# Minibinder substitutions against a WYL domain-containing protein

The target is a WYL domain-containing protein from Hyphomonadaceae.

Target sequence: MQPVIVDAGLVPVSFRKRPADRLDVAIVREAMRERRKMYLDYEDEKGAVSERVIWPFLIAYSEDTRMICAWCELRQDFRHFRTDRVRKAGLLDEKIPERIALLRRRWEERRRQEREVCTENAPDAET

Starting binder: QRYIVILLEDDNGYYATLVPEEQYANFFFYLEPPVKLEKIATEEPNVDEFEGSFEIDGKTYDVDFTLDNQ

Co-folded model of the target and the binder:
Amino acid sequence: MQPVIVDAGLVPVSFRKRPADRLDVAIVREAMRERRKMYLDYEDEKGAVSERVIWPFLIAYSEDTRMICAWCELRQDFRHFRTDRVRKAGLLDEKIPERIALLRRRWEERRRQEREVCTENAPDAET
Amino acid sequence: QRYIVILLEDDNGYYATLVPEEQYANFFFYLEPPVKLEKIATEEPNVDEFEGSFEIDGKTYDVDFTLDNQ
């Protein structure tokens, strides 16, 4: 996968659907719009398959990769799920018990806290 | 300085952020503050186009994005 790199000036960037991507993100948009939980059957990087219920609040796109940012009931933590690793997905009737904006705020705070703990291990961006 | 562009979508719209190339493997820890994008009308079905600008270290970057929706 080649990431899209911006180094100067106006740059056209295209976020394309991969042929192997089995998940249509429209279902994630519907879940966020209606504040509904989702079911995922997910295969992680090591090939382990698990089923979980998630509360999606953000979709992230890189050039070839799409990720669902969500609270995961199985892990009781925020997780990021690659759409090309989703084997099955479905909308559930059950509502997400928090507002989407609040989930995003809590996720951002968790990311900030984790950055503070890990800053000495973070690579420098100096060139 | 090289950056990887990340497009973000929530229930309020679309945003873009930049990640330094060397930080890409952990990009959720190193995202620049996102900027709101403006959607541009397109005639192609299932393709959306967006425009935006970033400011990094006093420099402005104008970008044009396309998204192939599923």

All structures and binding outcomes here are computed predictions, and none comes from an experiment.

## L to I at position 7, F to L at position 28

This variant is predicted to bind more tightly than the starting binder. Binder position 7 sits in the first strand, where L pairs backbone to backbone with target Y61 and rests against target F15 and Y61. I keeps all of that and adds target V13, perhaps because its branching fits this hydrophobic patch better.

In the binder's loop, L28 retains the contacts of F with target M67, C69, H80 and W107, giving up A60. Either substitution could explain the gain. Both enter the baseline, which changes only when a variant outranks it.

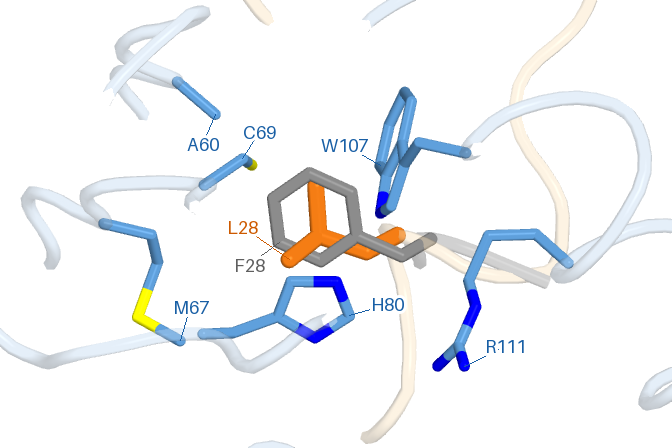
F to L at position 28 beside target A60, M67, C69, H80, W107 and R111, with the old side chain gray, the new one orange and target residues blue. Throughout, dashed lines are the polar contacts of just the one model drawn; only those that persist from model to model count as bonds in the text.

## D to Y at position 11, N to L at position 12

Predicted binding is essentially unchanged, so the baseline stays. Binder Y11 lies against target M32 and I100 just as D does, and position 12 has no lasting target contact as either N or L. Binder Y15 loses its contact with target R104. The added hydrophobic surface in this loop apparently finds nothing new to cover.

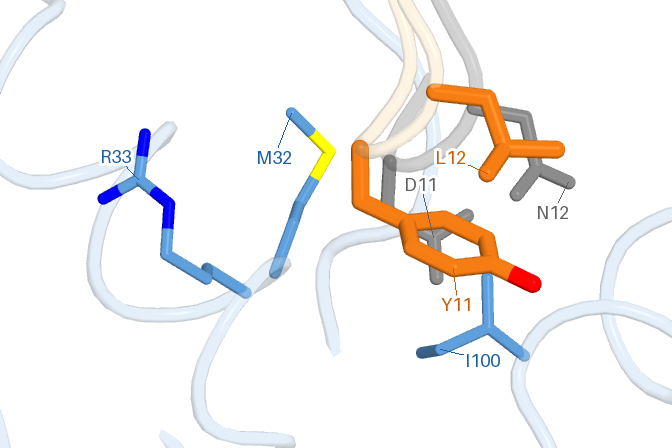
D to Y at position 11 and N to L at position 12, with target M32, R33 and I100.

## F to M at position 27, F to Y at position 65

The pair is predicted to weaken binding greatly. Binder F65, in the fourth strand, normally covers target V13 and F15. With Y the binder shifts, the ring ends up by target V4 and E63, and binder I7 also leaves V13 and F15. A hydroxyl may be costly to bury in that nonpolar patch.

The loop substitution could contribute too: binder M27 keeps target M67, loses S62 and gains a backbone hydrogen bond to H80.

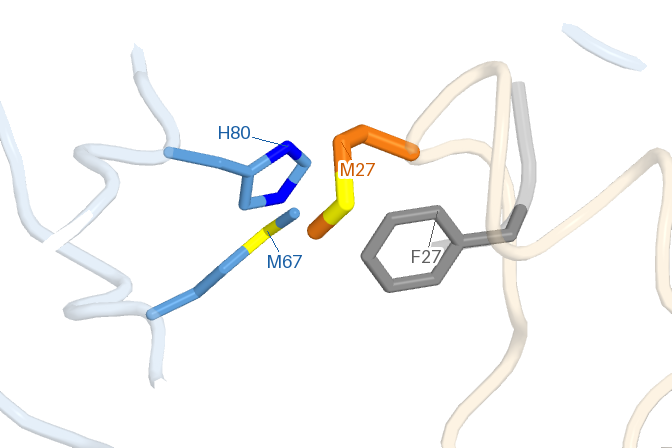
F to M at position 27 near target M67 and H80, with the old binder overlaid on the new pose.

## E to Q at position 9, Y to L at position 24, D to V at position 64

This variant ranks far below the baseline. Binder E9, in the first strand, forms a salt bridge with target R29. Neutral Q keeps the hydrogen bonds to target I59 and Y61 but cannot supply the charge.

In the binder's loop, L24 loses everything Y provides, including hydrogen bonds to target S62 and D64. Binder V64 preserves its backbone pairing and adds contact with target L10, so the polar losses at 9 and 24 seem the likelier causes.

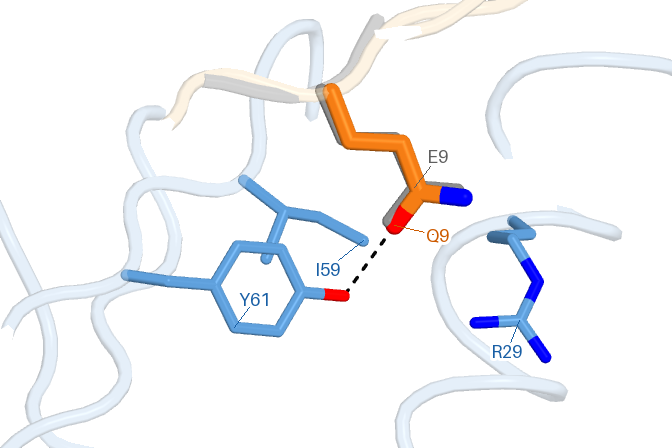
E to Q at position 9, with target R29, I59 and Y61.

## E to L at position 9, F to Y at position 27

The predicted effect is strongly negative. Binder L9 still touches target R29 and pairs with the I59 backbone, but a hydrocarbon side chain makes neither the salt bridge to R29 nor the hydrogen bond to target Y61. Binder Y27 comes away from target S62 and M67, where F rests. Both sites lose interactions, and their shares cannot be separated.

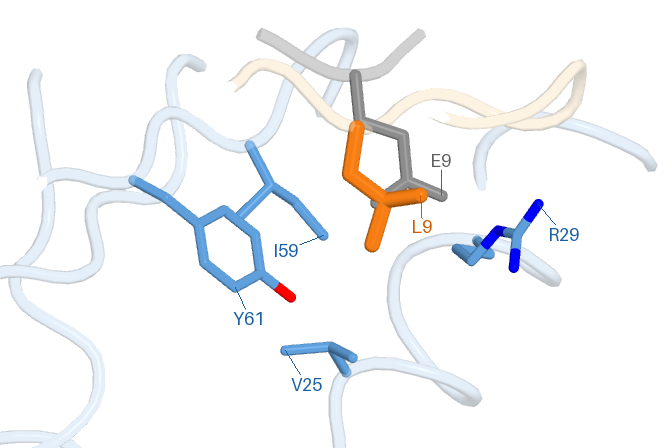
E to L at position 9, with target V25, R29, I59 and Y61.

## D to M at position 10, F to P at position 65

By the model, this variant is much less likely to bind. Binder M10 trades the first strand's salt bridge with target R104 for packing against L58 and R104. Binder P65 loses target V13 and F15, plausibly because proline is short and disrupts strand geometry. The binder moves, and new salt bridges, from its D11 to target R104 and its D48 to target R18, do not compensate.

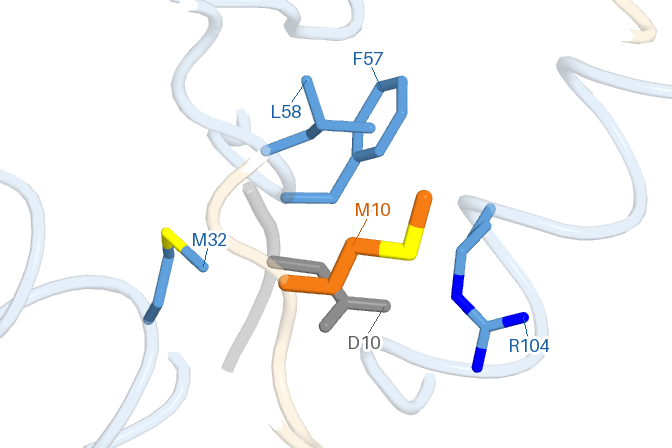
D to M at position 10, with target M32, F57, L58 and R104.

## I to V at position 7, Y to W at position 30

Here the binder is predicted to bind more weakly. Its V7, one carbon smaller than I, holds on to target Y61 but no longer reaches V13 or F15. In the loop, binder W30 leans on target R115 as Y does. That points to an underfilled patch at position 7, though the variant does not isolate it.

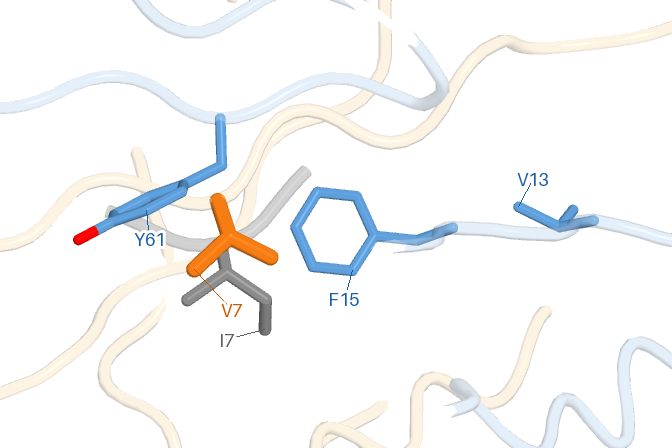
I to V at position 7, with target V13, F15 and Y61.

## D to L at position 10, E to P at position 21

The variant ranks lower. Like M, binder L10 lies against target L58 and R104 at the cost of the salt bridge, suggesting that nonpolar contact is a poor replacement for charge here. Binder E21 only grazes target I5, so P removes little direct contact, although it may constrain the loop.

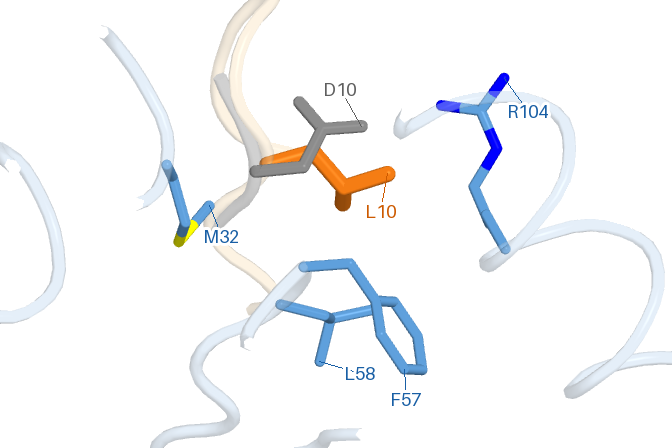
D to L at position 10, with target M32, F57, L58 and R104.

## Y to F at position 24, D to N at position 62

These substitutions are predicted to weaken binding. Without the hydroxyl, binder F24 still touches target P3 but loses its packing on S62 and its hydrogen bonds to target S62 and D64. Binder N62, in the fourth strand, reproduces the contacts of D with target G9, L10 and V11. The missing hydroxyl is therefore the more plausible explanation.

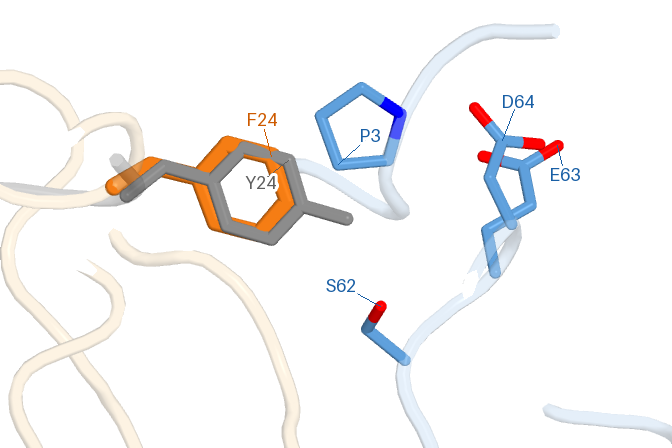
Y to F at position 24, with target P3, S62, E63 and D64.

## L to E at position 8, D to N at position 10, D to E at position 62

Binding becomes far less likely, by the model. The binder cannot be placed reliably, so only the old contacts offer clues. Binder L8 sits against target L58 and A60, where a carboxylate would probably be costly to bury, and N10 lacks the charge that pairs with target R104. Binder E62 is chemically the mildest substitution, but its effect is unknown.

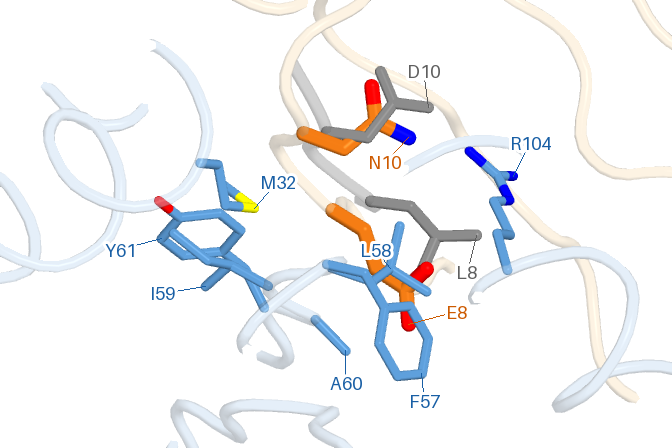
L to E at position 8 and D to N at position 10, overlaid on the earlier pose near target L58, A60 and R104.

## E to W at position 9, V to E at position 63

This variant ranks much lower, and its position on the target is also uncertain. Binder W9 puts a bulky neutral ring where E pairs with target R29. Binder V63, in the fourth strand, only brushes target V11 and V13, but E would bring a charge close to those nonpolar side chains. Either mismatch could be responsible.

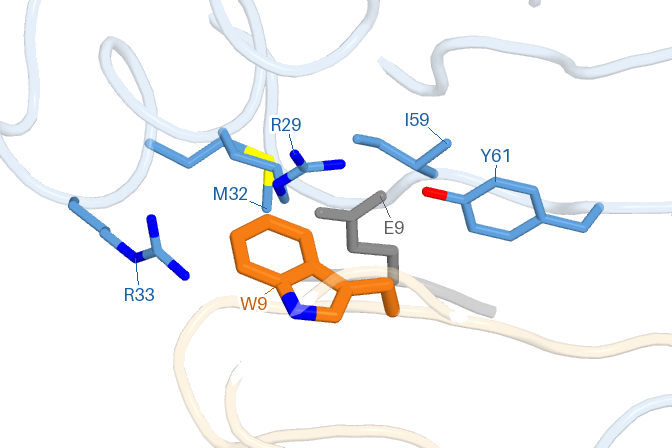
E to W at position 9, with target R29, M32, R33, I59 and Y61.

## E to I at position 9, F to V at position 29, Y to L at position 61

The predicted effect is negative. Binder I9 keeps its backbone pairing but loses the salt bridge to target R29 and the hydrogen bond to target Y61. In the loop, binder V29 touches target E114 and R115 in place of H80 and R111.

The binder's own Y61, in the fourth strand, spans target V6, D7, A8 and V11, whereas the smaller L reaches only V6 and V11. Lost charge and reduced coverage may both matter.

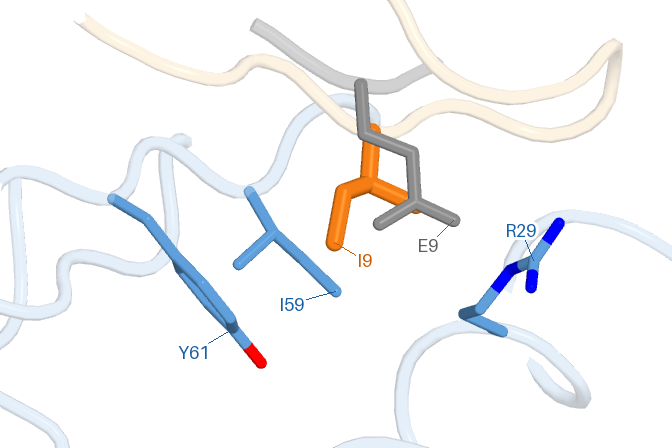
E to I at position 9, with target R29, I59 and Y61.

## Y to E at position 3, Y to A at position 24, F to Q at position 65

Together these are predicted to weaken binding sharply. The binder repositions, and none of the new residues keeps a stable target contact. Position 3 loses its backbone bond to target V6, position 24 loses target P3, S62 and D64, and position 65 loses target V13 and F15. Polar Q probably suits that last patch poorly, though removing three aromatic rings at once blurs the cause.

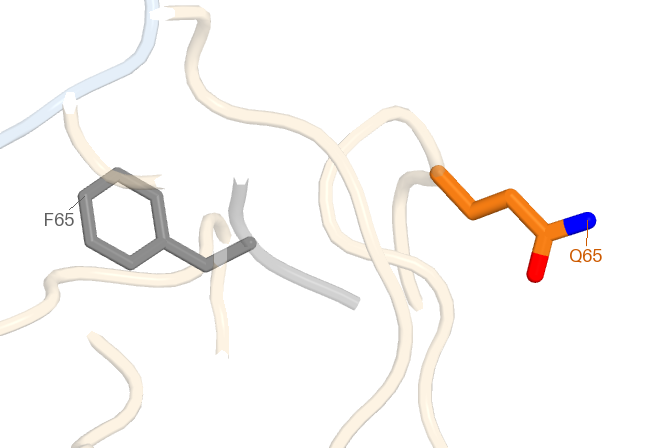
F to Q at position 65, with the old binder overlaid on the new pose and no target residue near enough to draw.

## Y to R at position 61, F to Y at position 65

This variant is predicted to bind far more weakly. Binder R61 lets go of the target's N-terminal stretch, and Y65 merely skims target P3 in a shifted pose. Binder I7 again separates from target V13 and F15. Both variants carrying Y65 displace the binder, which strengthens the suspicion about its hydroxyl, although R61 may add to the damage.

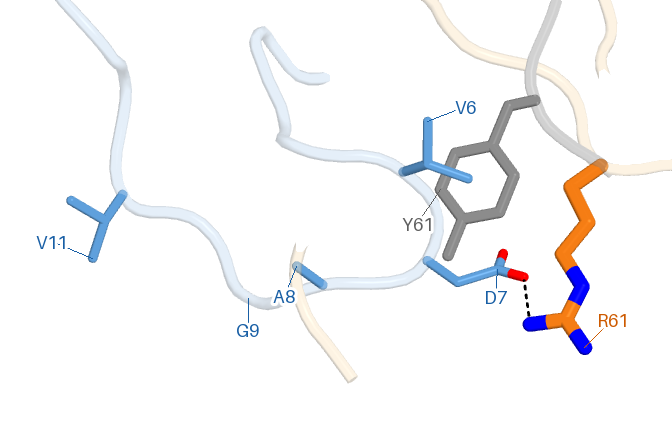
Y to R at position 61, with target V6, D7, A8, G9 and V11.

## I to Y at position 6, F to I at position 65

The pair ranks below the baseline. Binder Y6 still touches target S62, and I65 still touches target V13 and F15, so the direct contacts do not explain the drop. The cost may be indirect, since binder I7 loses target V13 and binder Y24 loses its hold on target S62.

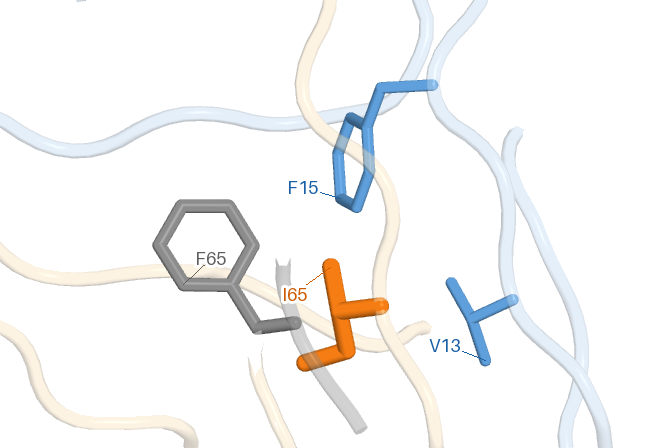
F to I at position 65, with target V13 and F15.

## I to K at position 7, E to L at position 21, D to S at position 64

The model makes this variant much less likely to bind. Binder K7 stays paired with target Y61 but leaves V13 and F15 as the pose changes, consistent with a charge fitting poorly among hydrophobic residues. The other substitutions look milder: binder L21 loses a glancing contact with target I5, and S64 keeps its backbone bonds while adding contact with target L10.

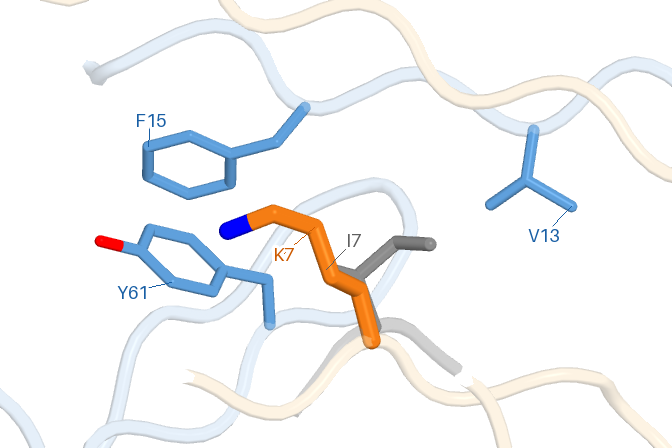
I to K at position 7, with target V13, F15 and Y61.

## E to N at position 9, D to S at position 10, Y to R at position 15

The predicted effect is large and negative. Binder N9 and S10 are shorter and neutral, and make only faint contacts in an altered pose, without the salt bridges to target R29 and R104. In the second strand, binder R15 loses the contact that Y makes with R104. Removing two acids and adding a base probably spoils the charge match with these target arginines.

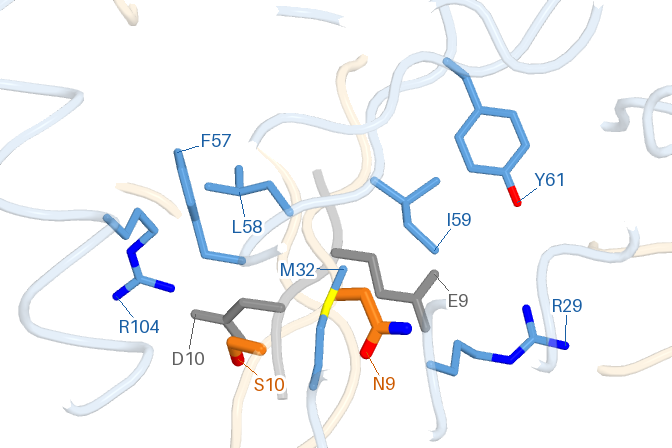
E to N at position 9 and D to S at position 10, near target R29, M32, F57, L58, I59 and R104.

## L to Q at position 28, F to L at position 29, Y to F at position 61

This combination is predicted to bind more weakly. Binder L28 nestles among target M67, C69, H80 and W107, whereas polar Q only grazes H80 and R111. Binder L29 now touches target M67 and H80, apparently without making up the loss. Binder F61 keeps the contacts of Y, which suggests the trouble lies in the loop.

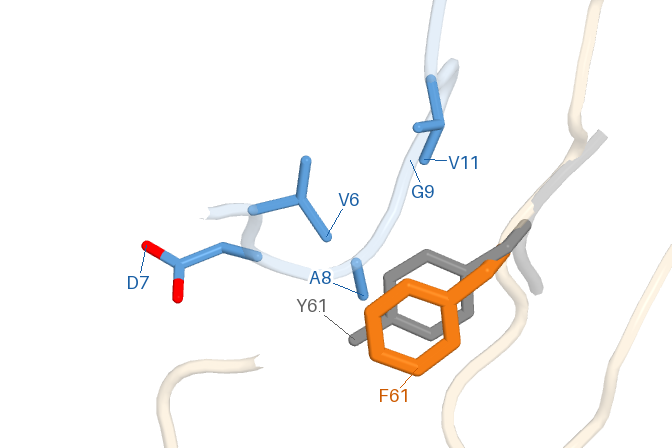
Y to F at position 61, with target V6, D7, A8, G9 and V11.

## F to Q at position 29, F to L at position 65, Q to N at position 70

These substitutions are predicted to strengthen binding, and all three join the baseline. Binder Q29 exchanges packing against target H80 and R111 for a hydrogen bond to E114 and a backbone hydrogen bond to R115. An amide plausibly suits this charged stretch of helix.

Binder L65 keeps target V13 and F15 covered. Nearby, binder V5 gains target F15 and binder L67 gains target Y61, while binder I7 loses V13, suggesting that the hydrophobic cluster repacks. Binder Y14 adds a hydrogen bond to target R29, and the terminal N70 only brushes target K17. No single substitution can take the credit.

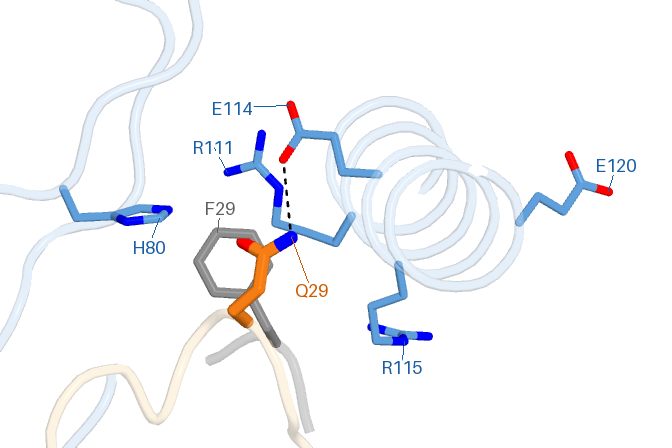
F to Q at position 29, with target H80, R111, E114, R115 and E120.

## The resulting binder

The best design overall: QRYIVIILEDDNGYYATLVPEEQYANFLQYLEPPVKLEKIATEEPNVDEFEGSFEIDGKTYDVDLTLDNN

It differs from the start by I7, L28, Q29, L65 and N70. It is predicted to bind far more tightly than the starting binder, with a confidently modelled interface.

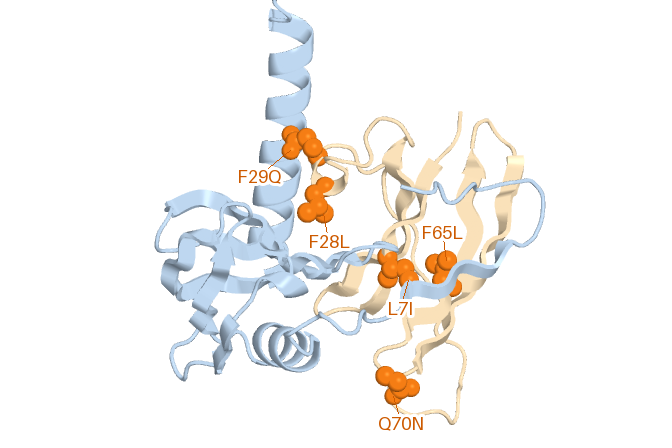
The whole final complex, with the target pale blue, the binder pale orange and side chains that differ from the start as orange spheres.

## What this target wants from a binder

The predictions favor two binder strands that pair with the target's backbone, one along target I59 and Y61 and the other along V13 and F15. Every variant combines substitutions, so the side-chain preferences are inferences.

Around target V13 and F15, they favor well-fitting hydrophobic residues: I at binder position 7 and L or F at 65. Binder L8 covers target L58 and A60, F27 and L28 cover the surface around target M67, and an aromatic ring at binder position 61 spans the target's N-terminal stretch.

The favored polar residues are binder E9 and D10 opposite target R29 and R104, Y24 hydrogen bonding to target S62, and possibly Q29 beside target E114. Binder positions 11 and 12 appear tolerant.

The predictions argue against neutralizing either acid, removing the hydroxyl at 24, shrinking position 7 to V, placing a charge at 7 or 8, making 28 polar, or putting Y, Q or P at 65.